The target is a dTDP-4-dehydrorhamnose 3,5-epimerase from Micrococcales, an enzyme of the bacterial pathway that makes activated rhamnose.

Target sequence: MLPIMEIIETSIAGLIMFRPTPHRDERGYFARSLDVNYLRQAGIDPAGFVQENQSRSYQGVIRGLHGRSGGGEAKLVRCAHGAVLDIAIDARPGSPTFGKMETFLLDDQVCTQVYIPRGFLHGYQALTSVTDFIYRIDDFYGPDEDVTVNYLDPDLAVPWPAPITVVSERDRAAGSWADYSASLTL

The site centres on the target strand running from E102 to L105. On one side lie T10, S11, M17 and R19, and on the other are L127 and a proline-rich loop spanning P159 to P163.

The binder is an 87-residue minibinder, starting from this sequence: GKEFVDYILLYKDKEIQRIRVYIGDPDYLLGYFADYLKKRIDELGLEENIIIKVEAYGYKLSKRAVKNAFKKLGAKVKVEIIEKEKR

Structure prediction before any mutation:
């Protein structure tokens, strides 16, 4: 018997997946996307999520790698239409998994969500012609706190699965992991 | 437990790259990472003694689907399929 929502830990502490069991029939499917009880079981305070954002991206588009200074922000992310490869990199000072990366297929069929703790870098690549990516954040947007790290950084070596089509000027201009990680230890 | 697939590129028995993907449909990304690894092999100029391991934790892989997806890499690449208990 599959649960309504499965809580799946990754190899990085606090980086957690929530995988529903969609109910399927000839109309399509029904799946639970948010359930505060499952967030609480995973030790996540659902009341902290104060904003929800949506981006639409076309095939091959990359957004990232992004983070926040000043204590960071946590994200609860999902792909509501299409599919993406989602990237999470542990950038928490002092973490035993500092610099470690996990990747996730997020799509509108399995409907997995990922909780990304404060102190991570995040990005994704759109794999389908149209994607709708939705995420909740546990802090209000502060533009002076935005951090970018280059999506082609040779030390991170993110394995972008598809040909890259469009990347914003800001993301193309991002600095190195080496510089960012050094700034966290000082 | 954790369910994921590792795509591991070995050259002359040295691990060059490991891609871990948490995925609900274990066959979904086969074509994508076959293409990615082909590009990596070409960029690095790798010619022989290339092994790609596809290690699935907590999944059963379609062995035919894996071999079909990776056949474009040619005879210089040996593909090994490994199924393990989820961690």
């Amino acid at each position: 018997m599959l649960p309504i929502m499965e809580i799946i830990e990754t190899s990085i502490a606090g980086l957690i997946m929530f995988r529903p069991t969609p109910h399927r029939d000839e109309r399509g499917y029904f799946a639970r996307s948010l359930d505060v009880n499952y967030l609480r079981q995973a030790g996540i305070d659902p009341a902290g999520f104060v904003q929800e954002n949506q981006s639409r991206s076309y095939q091959g588009v990359i957004r990232g790698l992004h983070g926040r200074s000043g204590g960071g922000e946590a994200k609860l992310v999902r792909c509501a239409h299409g599919a993406v490869l989602d990237i999470a990199i542990d950038a928490r000072p002092g973490s035993p998994t500092f610099g470690k990366m996990e990747t996730f297929l997020l799509d509108d069929q399995v409907c997995t969500q990922v909780y990304i703790p404060r102190g991570f870098l995040h990005g994704y690549q759109a794999l389908t012609s149209v994607t709708d990516f939705i995420y909740r954040i546990d802090d209000f947007y502060g533009p002076d706190e935005d951090v970018t790290v280059n999506y082609l950084d040779p030390d991170l070596a993110v394995p972008w699965p598809a040909p890259i089509t469009v990347v914003s000027e800001r993301d193309r201009a991002a600095g190195s992991w080496a510089d960012y990680s050094a700034s966290l230890t000082l | 437990g954790k369910e994921f697939v590792d795509y591991i590129l070995l050259y002359k028995d040295k691990e060059i790259q490991r891609i871990r993907v948490y995925i609900g449909d274990p066959d979904y990304l086969l074509g994508y990472f076959a293409d990615y690894l082909k590009k990596r092999i070409d960029e690095l100029g790798l010619e022989e003694n290339i092994i790609i391991k596809v290690e699935a934790y907590g999944y059963k892989l379609s062995k035919r689907a894996v071999k079909n997806a990776f056949k474009k890499l040619g005879a210089k690449v040996k593909v090994e399929i490994i199924e393990k208990e989820k961690r």

Its second strand pairs with the target strand, with binder Y22 forming backbone hydrogen bonds to target T103 and L105. Its first helix presents Y28 and L29 to target L105, and Y32, F33 and Y36 to the proline-rich loop. All structures and binding outcomes here are computed, and none has been measured. Each trial alters the best design so far, called the parent.

Trial 1 makes the change E3Y, and the result is a better predicted binder. In a loop near the binder's N-terminus, E3 forms a salt bridge with target R19, whereas Y3 rests against that arginine. An aromatic ring can lie along an arginine side chain, which may be worth more than an exposed ion pair. The gain comes even though binder K2 loses its packing with target E9 and T10, and binder R20 its hydrogen bond to target S11. E3Y is carried forward.

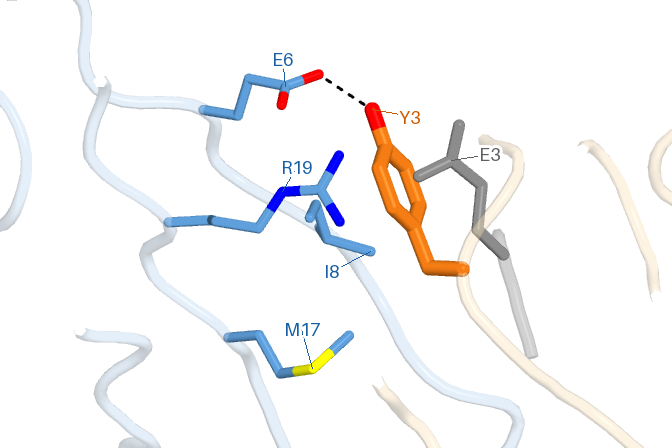
E3Y near target E6, I8, M17 and R19, with the old side chain in gray, the new one in orange and target residues in blue. Throughout, dashed lines are the polar contacts of just the one model drawn; the text counts only contacts that most of the models share.

Trial 2, R20K/V21W, ranks far worse. Both positions are in the binder's second strand, where R20 makes a backbone hydrogen bond to target T103 and V21 touches target F104. The variant has no reliable modelled placement, so its contacts cannot be read. Tryptophan may be too bulky beside the paired strands, but its effect cannot be separated from that of the lysine. The parent stays.

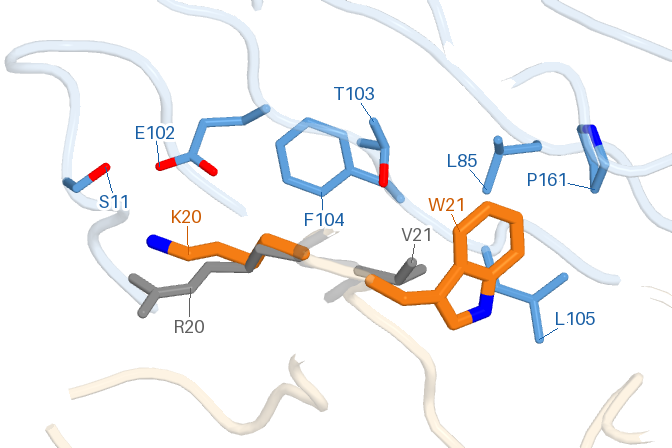
R20K/V21W laid onto the parent's pose, near target L85 and E102 to L105.

In trial 3, Y22W/G24D is predicted to be strongly deleterious. W22 keeps the tyrosine's packing with target T10, M17, E102 and F104, its hydrogen bond to E102 and the strand pairing. In the following loop, G24 only grazes target R19 and V110, while D24 forms a salt bridge with the first and leans on the second. However, the binder shifts: its V21 leaves target F104, Y28 leaves A83, and Y32 loses a hydrogen bond to the L127 backbone. The local gain seems to come at the expense of the wider fit, and neither change is kept.

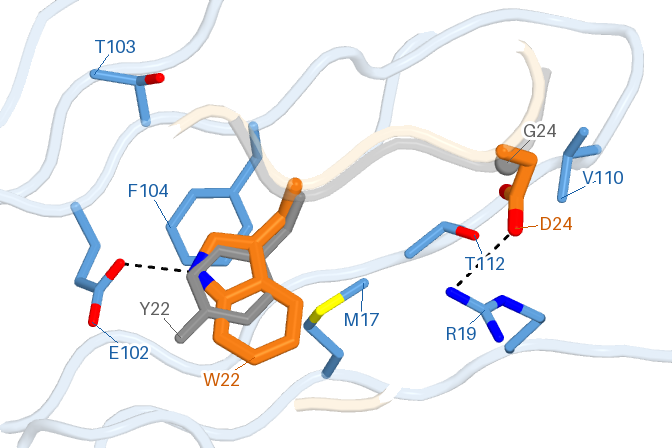
Y22W/G24D with target M17, R19, E102, T103, F104, V110 and T112.

Trial 4 introduces I19V/D25Y/F33V and gives a much poorer predicted binder. In the parent, strand residue I19 meets target P159, helix residue F33 meets P161, and loop residue D25 just brushes V110. No dependable complex emerges for the variant. Shrinking both nonpolar side chains could uncover the prolines, though the added tyrosine may also contribute. The variant is dropped.

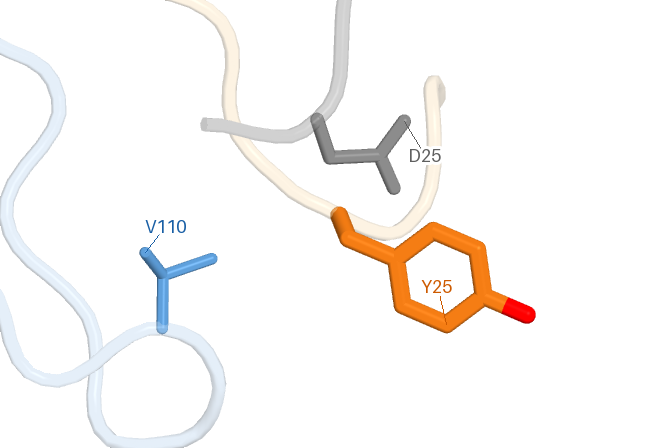
D25Y laid onto the parent's pose, beside target V110.

With I23V/Y32F, trial 5 ranks better. Loop residue V23 keeps the isoleucine's contact with target L105 and adds a backbone hydrogen bond to R19. On the helix, F32 gives up the tyrosine's hydrogen bond to the target L127 backbone but still lies against L127, P161 and A162. The hydroxyl thus appears dispensable on this nonpolar patch. Either change could account for the gain, and both pass into the new parent.

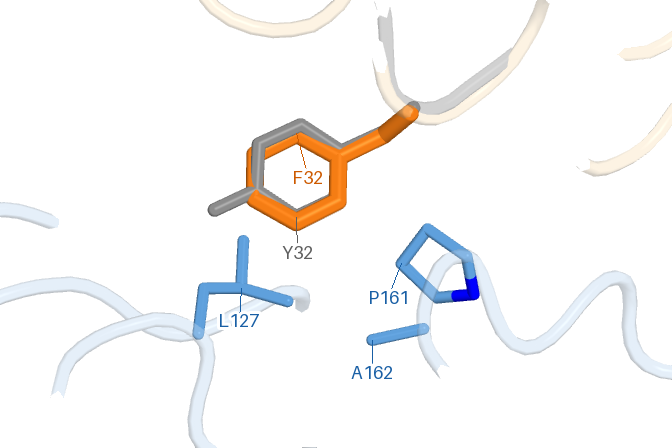
Y32F with target L127, P161 and A162.

Trial 6 tries Y22N/L29T, which ranks much worse. N22 preserves the strand pairing and the hydrogen bond to target E102, and adds one to the T103 backbone. It still touches M17 and F104, but no longer packs with T10 or E102, and binder V21 comes away from F104. On the helix, T29 contacts target L105 as the leucine did. Both replacements are smaller and more polar, suggesting that an extra hydrogen bond does not repay lost nonpolar surface. The parent is retained.

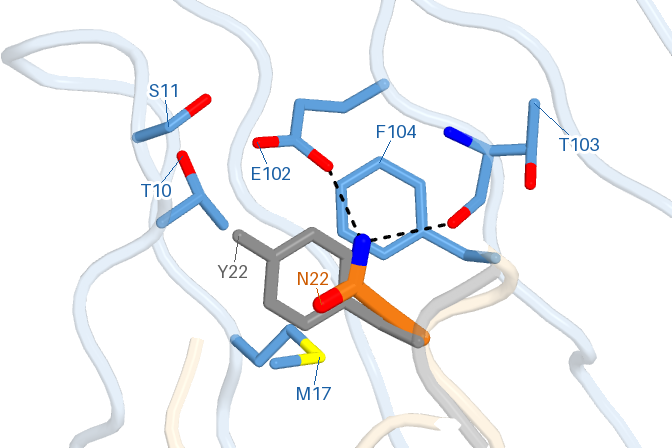
Y22N with target T10, S11, M17, E102, T103 and F104.

The changes of trial 7, Y22S/D25V/Y36L, are together predicted to be highly deleterious. They remove the ring that covers target M17 and F104 and the helix ring that meets P159, and replace an aspartate that only skims L105 and V110. The variant cannot be placed on the target with confidence. Loss of aromatic surface is a plausible cause, though no single change can be blamed, and all are discarded.

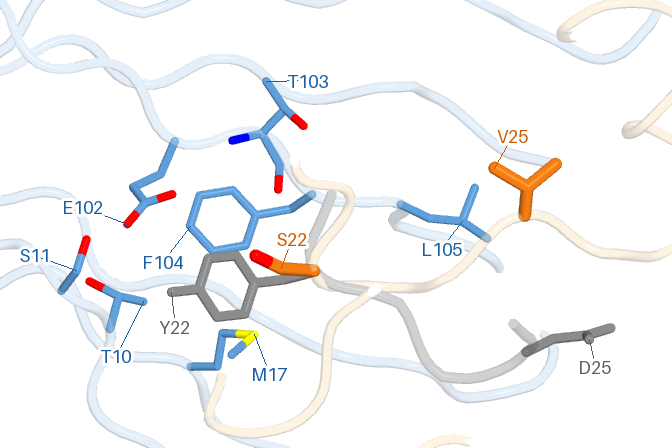
Y22S/D25V laid onto the parent's pose, near target T10, S11, M17 and E102 to L105.

Trial 8 is the single change V21I, and it yields a poorer predicted binder. The valine touches target F104, while the isoleucine also reaches L85 and T103. Elsewhere, binder Y3 loses contact with target R19. Perhaps the extra methylene nudges the strand and the N-terminal loop out of position. Touching more of the target locally does not ensure a better design, and V21 stays.

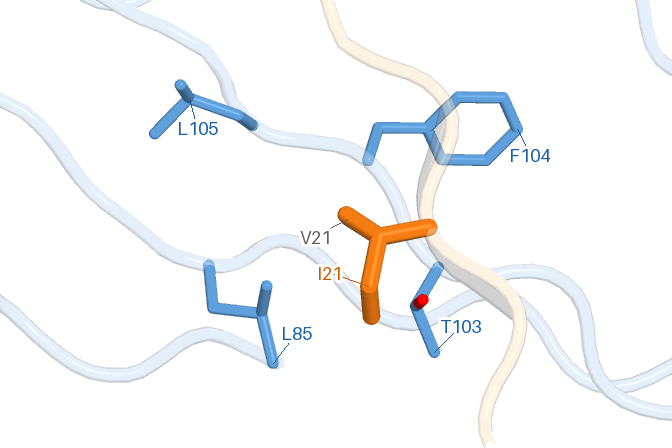
V21I with target L85, T103, F104 and L105.

Trial 9, Y22F/Y28L, falls far below the parent in rank. F22 retains the packing and strand pairing but has no hydroxyl to bond with target E102. On the helix, L28 still meets target L105 but lacks the tyrosine's reach to A83. Either loss may matter, and neither change is adopted.

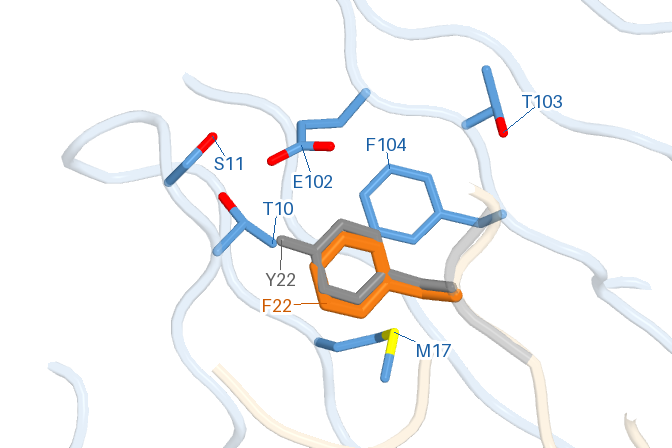
Y22F with target T10, S11, M17, E102, T103 and F104.

V21A/F33L, in trial 10, makes a far poorer predicted binder. It trims the strand side chain that touches target F104 and replaces the helix ring that touches P161. No trustworthy binding geometry results. Thinner packing in both places is a reasonable but unconfirmed explanation, and the parent stands.

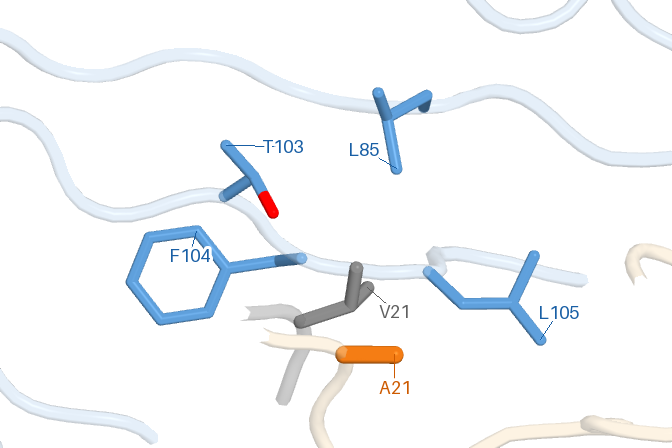
V21A laid onto the parent's pose, near target L85, T103, F104 and L105.

In trial 11, K39R is predicted to be neutral. K39, on the binder's first helix, has no lasting contact with the target, whereas R39 hydrogen bonds to the backbone of P161. A bond at the rim of an interface competes with water and restrains a flexible side chain, which may explain why it adds so little. The parent keeps its lysine.

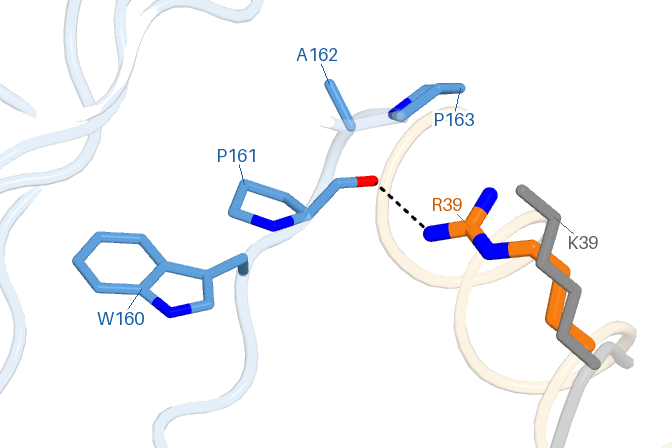
K39R with target W160, P161, A162 and P163.

Trial 12 combines V23E/Y28F/K39R and is predicted to be beneficial. V23 touches target L105 and bonds to R19 through its backbone. E23 instead forms a salt bridge with R19, hydrogen bonds to T112, and lies against M17 and T112. F28 keeps the tyrosine's contacts with target A83 and L105 and extends to L127 and T128, a largely nonpolar surface suited to a plain ring. R39 again bonds to the P161 backbone. The binder's N-terminus also engages, with the G1 backbone bonding to target E6 and R19, and K2 touching I8. Since K39R alone is neutral, the gain probably comes from V23E, Y28F or the combination. All three are carried forward.

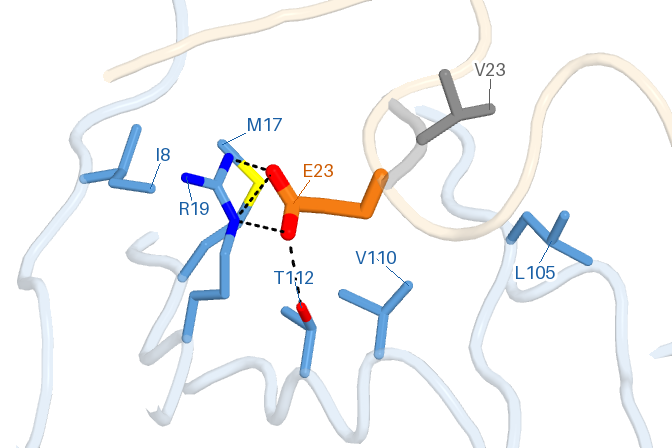
V23E with target I8, M17, R19, L105, V110 and T112.

Trial 13, Y22L/G24H/F32K, ranks far worse. Leucine cannot supply the hydrogen bond from Y22 to target E102, and lysine brings a charge to the nonpolar patch of L127, P161 and A162. Histidine adds bulk at G24, whose backbone now pairs with target L105. The prediction settles on no credible complex, so these remain possible causes only. The parent is unchanged.

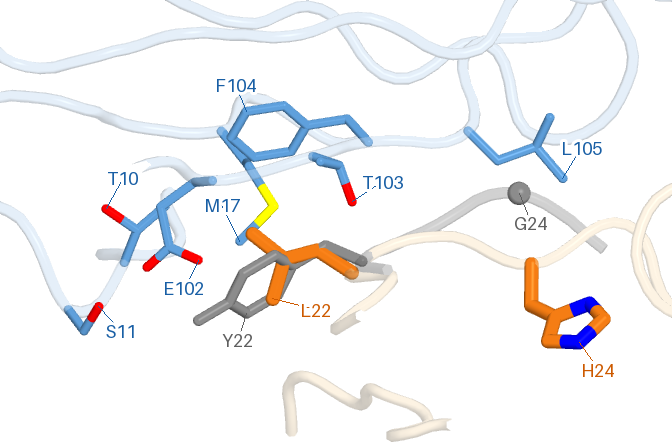
Y22L/G24H laid onto the parent's pose, near target T10, S11, M17 and E102 to L105.

Trial 14 brings G1N/K2H/F32L and a much poorer predicted binder. N1 keeps the backbone hydrogen bond to target R19 but loses the one to E6, while H2 touches I8 as the lysine did. L32 reaches only target P161, giving up L127 and A162, and binder V21 loses contact with target L85 and L105. Leucine may span this patch less well than a ring, although the terminal changes could share the cost. None is kept.

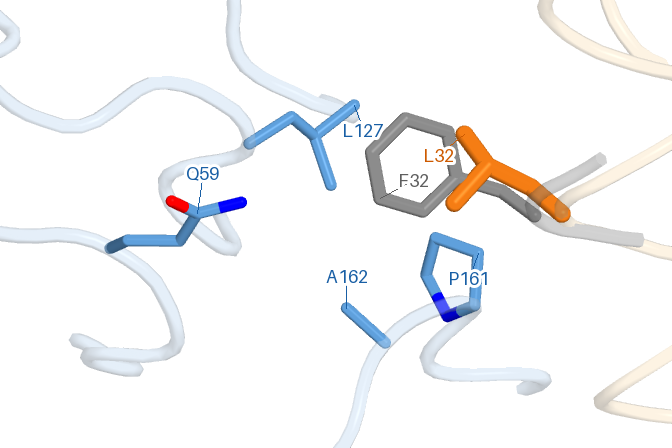
F32L with target Q59, L127, P161 and A162.

For trial 15, E23K/F32R, the predicted effect is severely deleterious. The variant finds no convincing position on the target. Lysine reverses the charge that pairs with target R19, and arginine replaces the ring covering L127, P161 and A162. Charge repulsion and the cost of burying a charge are both plausible, and the variant is set aside.

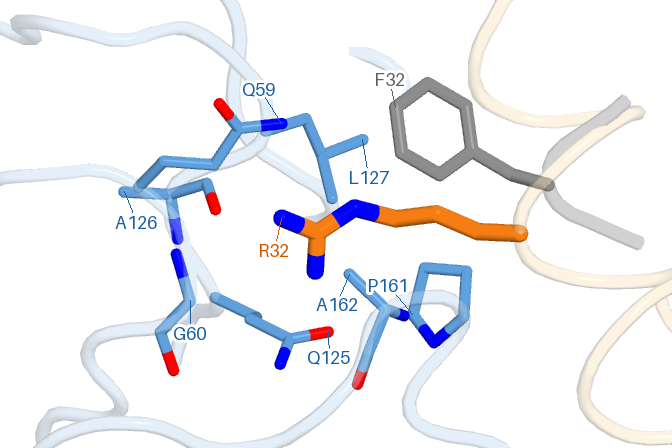
F32R laid onto the parent's pose, near target Q59, G60, Q125, A126, L127, P161 and A162.

Trial 16, G24K/D25T/F28M, ranks much worse. K24 loses the glycine's backbone pairing with target L105 and merely grazes it. T25 gives up the aspartate's faint contacts, and M28 holds none of the ring's contacts with A83, L105, L127 and T128. Binder V21 also leaves target F104. Binder Y22 gains a hydrogen bond to the target S11 backbone, and P26 and L29 pick up L105 and L127 respectively, but these apparently do not compensate. The parent stays.

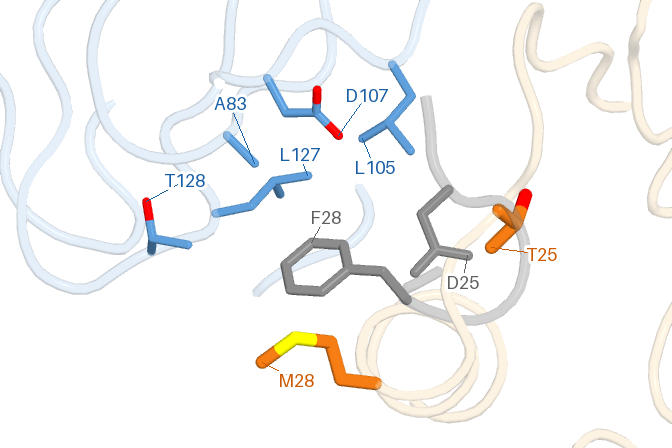
D25T/F28M with target A83, L105, D107, L127 and T128.

The best design overall is the one from trial 12, which differs from the start by E3Y/I23E/Y28F/Y32F/K39R. It is a far better predicted binder than the starting design, and its interface is modelled with confidence.

Final sequence: GKYFVDYILLYKDKEIQRIRVYEGDPDFLLGFFADYLKRRIDELGLEENIIIKVEAYGYKLSKRAVKNAFKKLGAKVKVEIIEKEKR

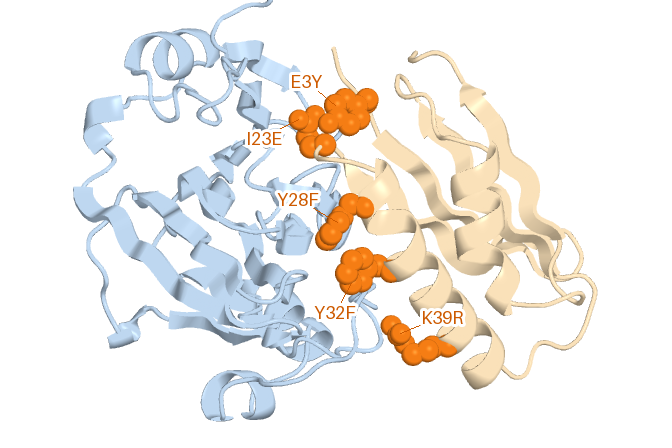
The final complex, with the target in pale blue, the binder in pale orange and side chains that differ from the start as orange spheres.

Against this target, the predictions favor a binder strand that pairs with target T103 and L105, with valine at binder position 21, tyrosine at 22 and glycine at 24. The tyrosine both covers target M17 and F104 and hydrogen bonds to E102. Around target R19, they favor tyrosine at binder position 3 and glutamate at 23. On the helix, they favor phenylalanine at 28 and 32, facing the surface from target L105 and L127 to P161 and A162. Binder I19, L29, F33 and Y36 complete the nonpolar contact, while arginine at 39 appears optional.

The predictions argue against enlarging position 21 even to isoleucine. They also disfavor variants that replace Y22, add a side chain at 24, strip rings from the helix, or place positive charge at 23 or 32. These latter warnings rest on combined changes, so the share due to each position remains uncertain.